The target is a bacterial SnoaL-like domain-containing protein, with this sequence: MALTEQKFKTWLSAYGRAWEARDGTAFAKLFADNALYYWTPFAEPKKGPAEIAAAFLAASNGQREIDFGARVLYVQAQLGAAHWSCAFTRARTGRRVHLDGVLVVQFDDGGKALSLREWWHTDER

Our starting binder is a nanobody, numbered sequentially along its chain: DVQLVESGGGLVQAGGSLRVSCAASGRTEILTAMGWFRQAPGKEREFVAAINFILDSTYYADSVKGRFTISRDSAKNTVYLQMNSLKPEDTAVYYCAATDEFYDHGIYREDVFNYWGQGTQVTVSS

The two are predicted to dock like this:
Amino acid sequence: MALTEQKFKTWLSAYGRAWEARDGTAFAKLFADNALYYWTPFAEPKKGPAEIAAAFLAASNGQREIDFGARVLYVQAQLGAAHWSCAFTRARTGRRVHLDGVLVVQFDDGGKALSLREWWHTDER
Amino acid sequence: DVQLVESGGGLVQAGGSLRVSCAASGRTEILTAMGWFRQAPGKEREFVAAINFILDSTYYADSVKGRFTISRDSAKNTVYLQMNSLKPEDTAVYYCAATDEFYDHGIYREDVFNYWGQGTQVTVSS
């Protein structure tokens, strides 16, 4: 079945809730068994739900008061693009961090991400 | 908890090469980056190089770019600093450092790192 804006919004909401809860199990469920997650265009992606969740947990380990938001930019066929933002407090320093970015997801027929690519900027006070 | 152990320091002539290693043990799965700092006598400890495990990216102080290479053995929780074209001003105690917080840029100040080794002496003679 083709991706709809509402299905993509539902996936983005689940992505945001998993991040806000720092829930690796919930995060892993968003991805297909053979998914590729590109944190950067300059390196090999994280491959499969276990490796994807491990990187997510390591990256989010020190984040608190996490506030995620997203807005759908584009949906066609099995591809969705969104503008997203995330704010969090670093547990060790108390500094507030703001991320603002774009993500692009290719989905399988079951609504799982087959690939996820992200680009963002960071503002840390 | 995480422990860091440096090895491979020593005495080398100017123009020579040396490789130092840092083995991490304990709860290494939480680490997002490791790096090297150095402290020469009478000077503040300064950043040398870092490798980010999430982004697979490397970062260098301007003073070592092109001469030093940081790398990781992904199977061994070990990072290496290959130091080539060594100069007397590279003489210092070299400290391994690690962090469990994710930073997506290359500004690795000392306060980013919360795990430290005991240091290994590198001496470059004229």

Every structure and outcome here reflects a computer prediction of the interface, not a laboratory measurement.

We begin in the binder's CDR3 loop, with phenylalanine in place of Tyr103, which rests against target Arg90. The modelled interaction gets much weaker, and no reliable binding pose emerges. Only a hydroxyl group has gone, so an aromatic ring alone seems insufficient, though the contacts don't tell us why.

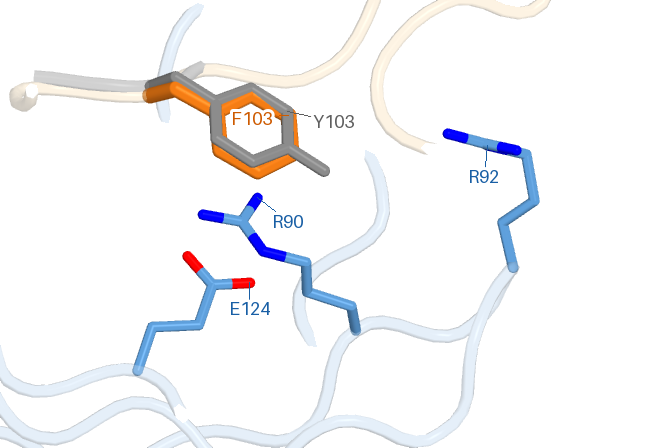
Phenylalanine (orange) in place of binder Tyr103 (gray), with target Arg90, Arg92 and Glu124 in blue. Only one of the repeated predictions is pictured each time, with dashes for its possible hydrogen bonds; the discussion ignores those that don't recur across predictions.

Next door, we try asparagine in place of Phe102, whose ring nestles among target Trp39, Ala59 and Trp120 while its backbone hydrogen-bonds to Arg90. The result is a far weaker modelled interaction, with the binder's placement uncertain. A small polar amide probably cannot fill that hydrophobic space.

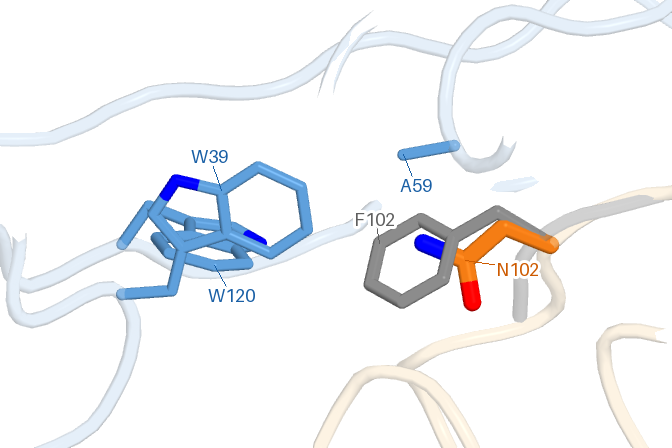
Asparagine in place of binder Phe102, with target Trp39, Ala59 and Trp120.

Now a pair: glycine in place of Leu55, a CDR2 residue lying against target Trp39 and Thr40, and tyrosine in place of Phe113, which grazes target Arg92. The modelled interaction weakens sharply, leaving no dependable pose. Losing leucine's packing could explain this, but we cannot separate the two substitutions.

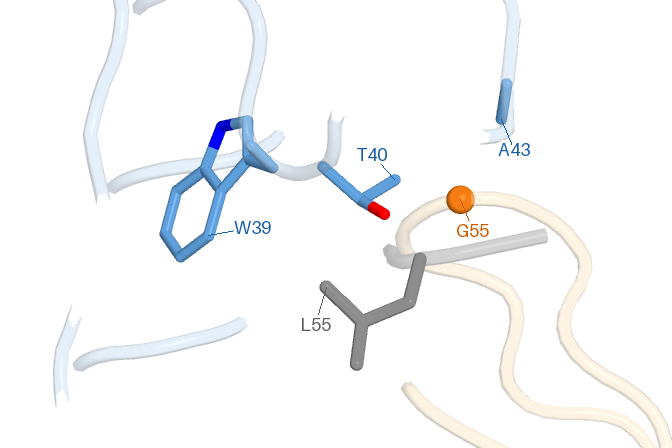
Glycine in place of binder Leu55, overlaid on the earlier pose, with target Trp39, Thr40 and Ala43.

The fourth trial puts alanine in place of Asp100, which brushes target Ala58 and Asn61, and tryptophan in place of Phe102, the ring between the target's tryptophans. Together they make the modelled interaction much weaker, and the pose is unresolved. Tryptophan may be too bulky here, although removing the aspartate could also matter.

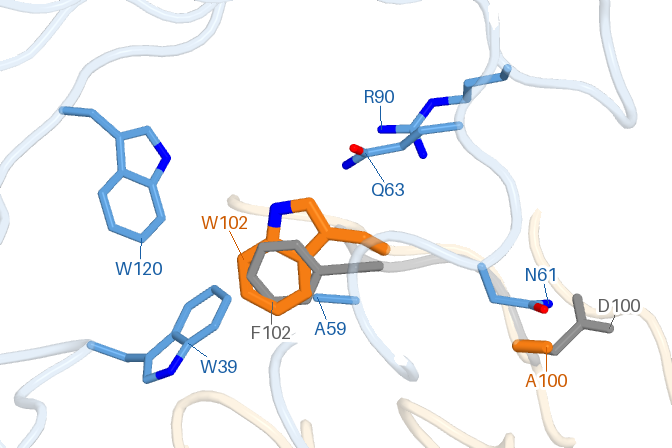
Tryptophan in place of binder Phe102 and alanine in place of Asp100, overlaid on the earlier pose, with target Trp39, Ala59, Asn61 and Trp120.

What about glutamine in place of Leu55, on its own, beside target Trp39 and Thr40? The modelled interaction comes out far weaker, with no trustworthy contacts to inspect. Glutamine is roughly leucine's size but polar, which suggests that this surface prefers a hydrocarbon neighbour.

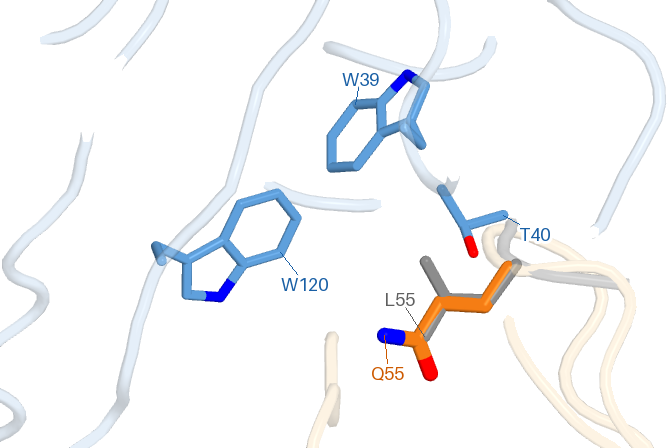
Glutamine in place of binder Leu55, overlaid on the earlier pose, with target Trp39, Thr40 and Trp120.

Over in CDR1, we put leucine in place of Ile30, which only skims target Ala58. The modelled interaction gets stronger. Leucine settles against target Asn61, perhaps because branching farther from the backbone suits this spot. We carry it forward, and this design becomes the incumbent, our best so far.

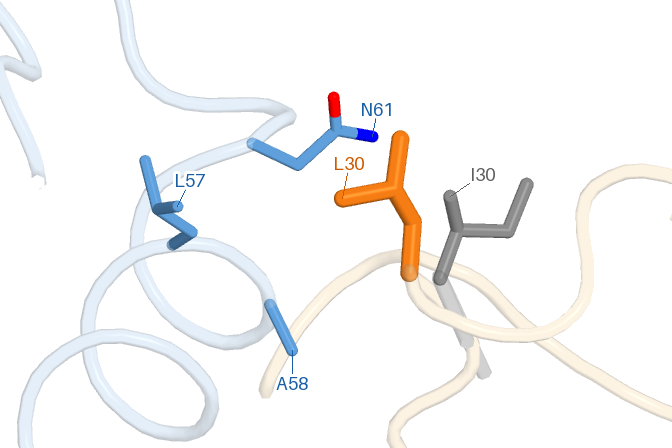
Leucine in place of binder Ile30, with target Leu57, Ala58 and Asn61.

Next come tyrosine in place of Glu101 and aspartate in place of Tyr103. In the incumbent, Glu101 forms salt bridges with target Arg90 and Arg92 and hydrogen-bonds to the latter's backbone, while Tyr103 leans on Arg90. We get a much weaker modelled interaction and no clear pose. Exchanging acid and ring preserves the loop's net charge, so their exact positions probably matter, though either substitution could be responsible.

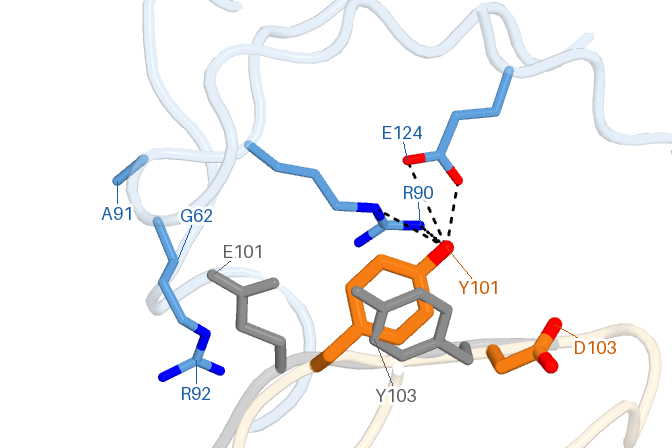
Tyrosine in place of binder Glu101 and aspartate in place of Tyr103, with target Arg90, Arg92 and Glu124.

Back in CDR2, consider glutamate in place of Ile54, which touches target Trp39 and Ala55 and makes a backbone hydrogen bond to Lys46. The modelled interaction becomes far weaker. Glutamate does form a salt bridge with target Lys46, but the binder shifts. Its Glu101 gains packing against target Arg92, and its His105 reaches target Thr122 and Glu124. Meanwhile, binder Leu30 and Thr32 lose their packing against target Asn61 and Ala58, and binder Phe53 loses its backbone hydrogen bond to Lys46. Apparently the gains cannot repay the loss of the original hydrophobic fit.

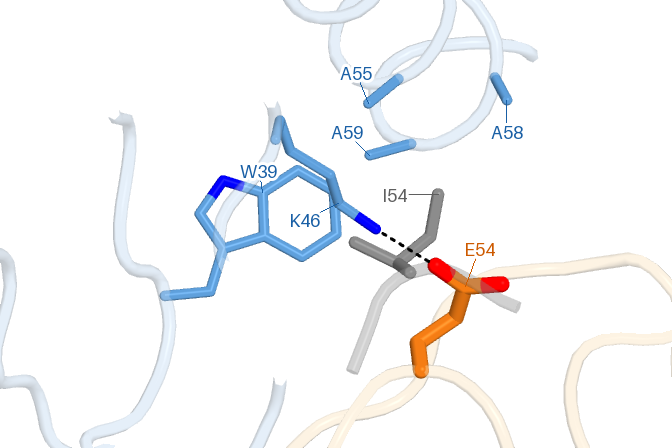
Glutamate in place of binder Ile54, with target Trp39, Lys46 and Ala55.

Now take glutamine in place of Glu101, the partner of target Arg90 and Arg92. This weakens the modelled interaction greatly, and the binder finds no convincing position. Glutamine keeps the shape but drops the charge, so attraction to those arginines looks important.

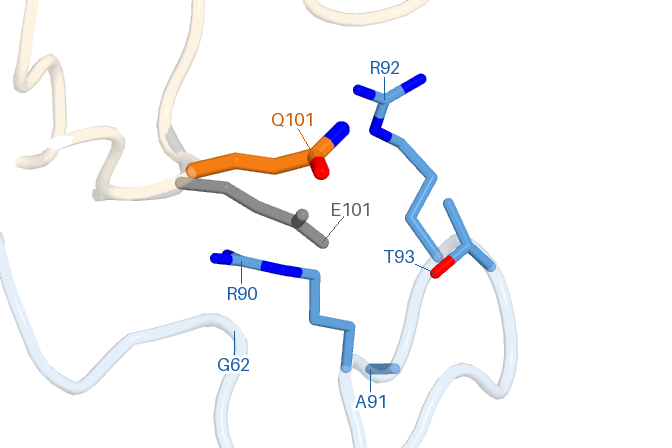
Glutamine in place of binder Glu101, overlaid on the earlier pose, with target Arg90, Ala91 and Arg92.

The tenth trial has glutamate in place of Phe102, amid target Trp39, Ala59 and Trp120. The modelled interaction is much weaker than the incumbent's, without a settled pose. Even with target Arg90 nearby, putting a charge among hydrophobic side chains is likely to be costly.

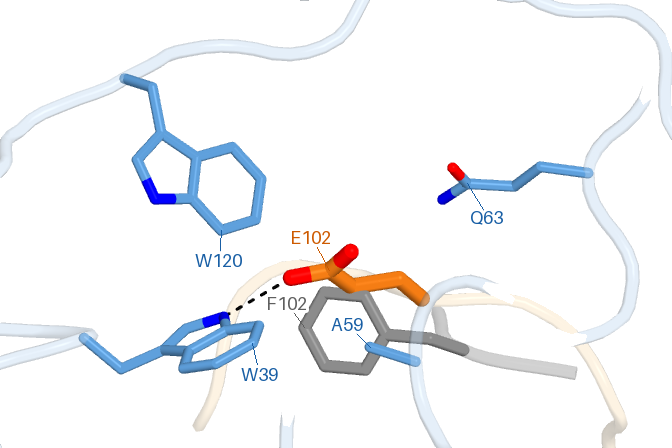
Glutamate in place of binder Phe102, with target Trp39, Ala59, Gln63 and Trp120.

Then we combine tryptophan in place of Leu55, against target Trp39 and Thr40, with tyrosine in place of Asp100, whose backbone now hydrogen-bonds to target Asn61. A far weaker modelled interaction follows, and the new contacts cannot be read reliably. Either large ring might crowd the interface.

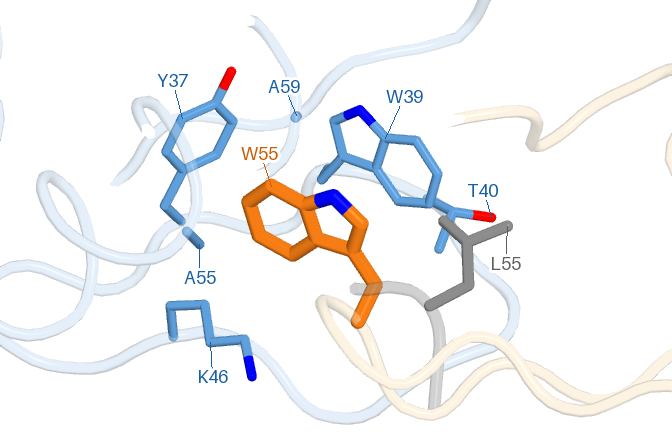
Tryptophan in place of binder Leu55, with target Tyr37, Trp39, Thr40 and Lys46.

Suppose we put valine in place of Asp104, which hydrogen-bonds to target Trp120 and Thr122 and also lies against that tryptophan. The modelled interaction gets much weaker, and the pose becomes doubtful. Valine's side chain cannot accept hydrogen bonds, which is the likely problem.

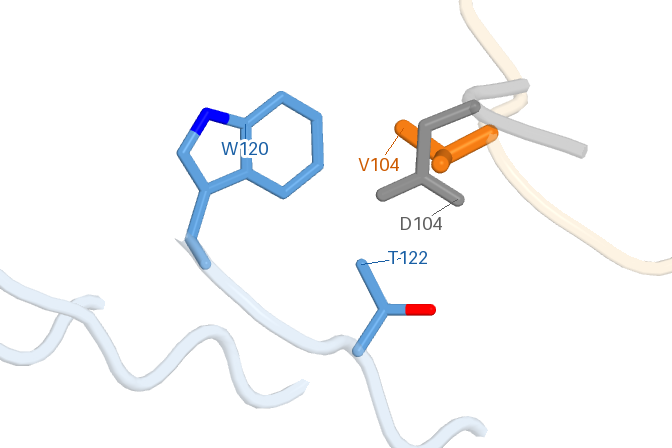
Valine in place of binder Asp104, with target Trp120 and Thr122.

Next is lysine in place of Tyr103, the ring resting on target Arg90. Here the modelled interaction weakens steeply, with no credible placement. Lysine offers no flat face and brings positive charge near an arginine, and both may hurt.

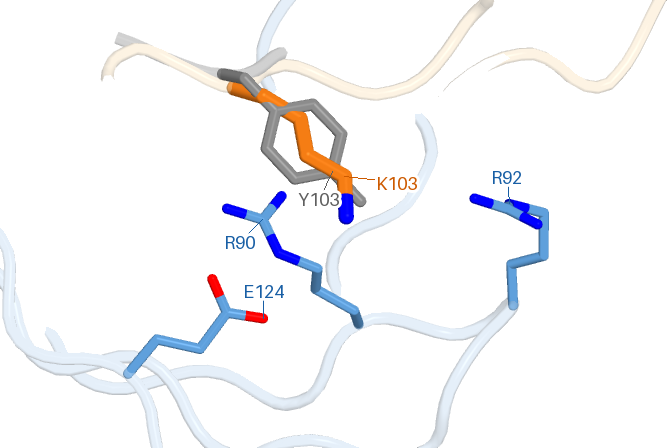
Lysine in place of binder Tyr103, with target Arg90, Arg92 and Glu124.

Farther along CDR3, we try tyrosine in place of His105, which has no consistent contact with the target. The modelled interaction strengthens. Tyrosine lies against target Thr122 and Glu124 and hydrogen-bonds to the glutamate. Its longer side chain probably spans a gap to this strand that histidine leaves open in the incumbent's pose. Tyr105 joins Leu30 in the incumbent.

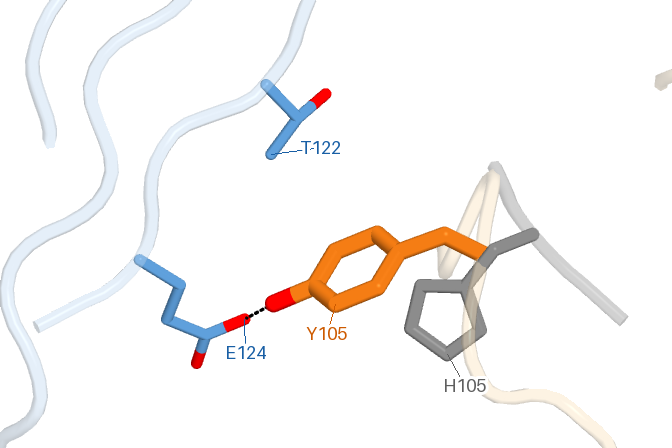
Tyrosine in place of binder His105, with target Thr122 and Glu124.

We return to aspartate in place of Tyr103, this time alone, next to target Arg90. The modelled interaction turns out much weaker, and no firm pose appears. You might expect an acid to suit arginine, but charge seemingly cannot replace tyrosine's combination of ring and hydroxyl.

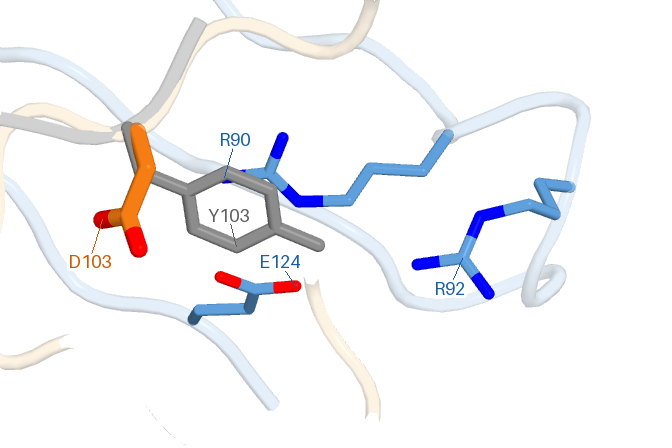
Aspartate in place of binder Tyr103, with target Arg90, Arg92 and Glu124.

Now we pair serine in place of Thr99, which makes no lasting target contact, with glutamate in place of Asp111, whose backbone hydrogen-bonds to target Arg92. We get a stronger modelled interaction, and both substitutions stay. Serine still has no regular contact, and glutamate keeps the same backbone bond, so the contacts neither explain the gain nor single out its source.

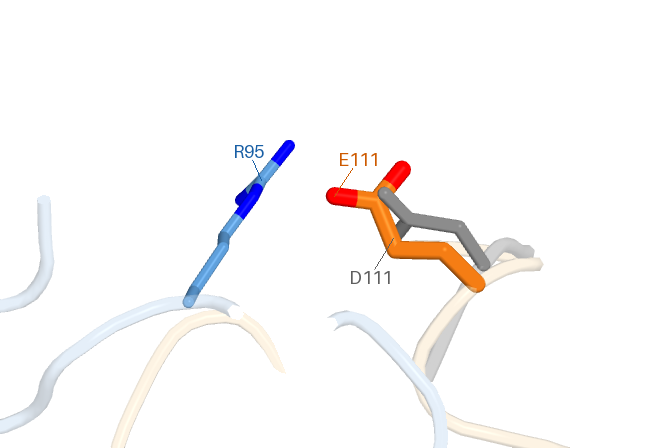
Glutamate in place of binder Asp111, with target Arg95.

That makes the best design overall the one carrying Leu30, Ser99, Tyr105 and Glu111. Its modelled interaction is far stronger than the starting design's, and its interface is predicted with confidence.

Here is its sequence: DVQLVESGGGLVQAGGSLRVSCAASGRTELLTAMGWFRQAPGKEREFVAAINFILDSTYYADSVKGRFTISRDSAKNTVYLQMNSLKPEDTAVYYCAASDEFYDYGIYREEVFNYWGQGTQVTVSS

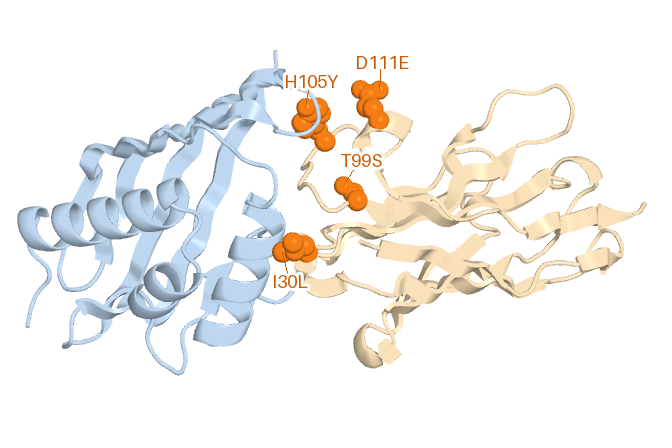
The whole final complex, with the target pale blue, the binder pale orange and the substituted side chains as orange spheres.

So what does this target want from a binder? The predictions favor a hydrophobic centre, with binder Ile54, Leu55 and Phe102 gathered around target Trp39, and the phenylalanine also reaching target Ala59 and Trp120. Around that centre, they favor precisely placed polar groups on the binder: a negative charge at 101 for target Arg92, tyrosine at 103 against target Arg90, and a hydrogen-bond acceptor at 104 for target Trp120 and Thr122. Binder Asp56 also pairs with target Lys46, though no trial tests it.

The predicted gains come from positions whose side chains start out little engaged. Tyrosine at 105 extends the interface to target Glu124. Leucine is favored at 30, although its contact with target Asn61 is not prominent in the final complex, and Ser99 and Glu111 are supported only as a pair.

What the predictions tell us to avoid is making the hydrophobic centre polar, removing the acids at 101 or 104, or trading away Tyr103, even for phenylalanine.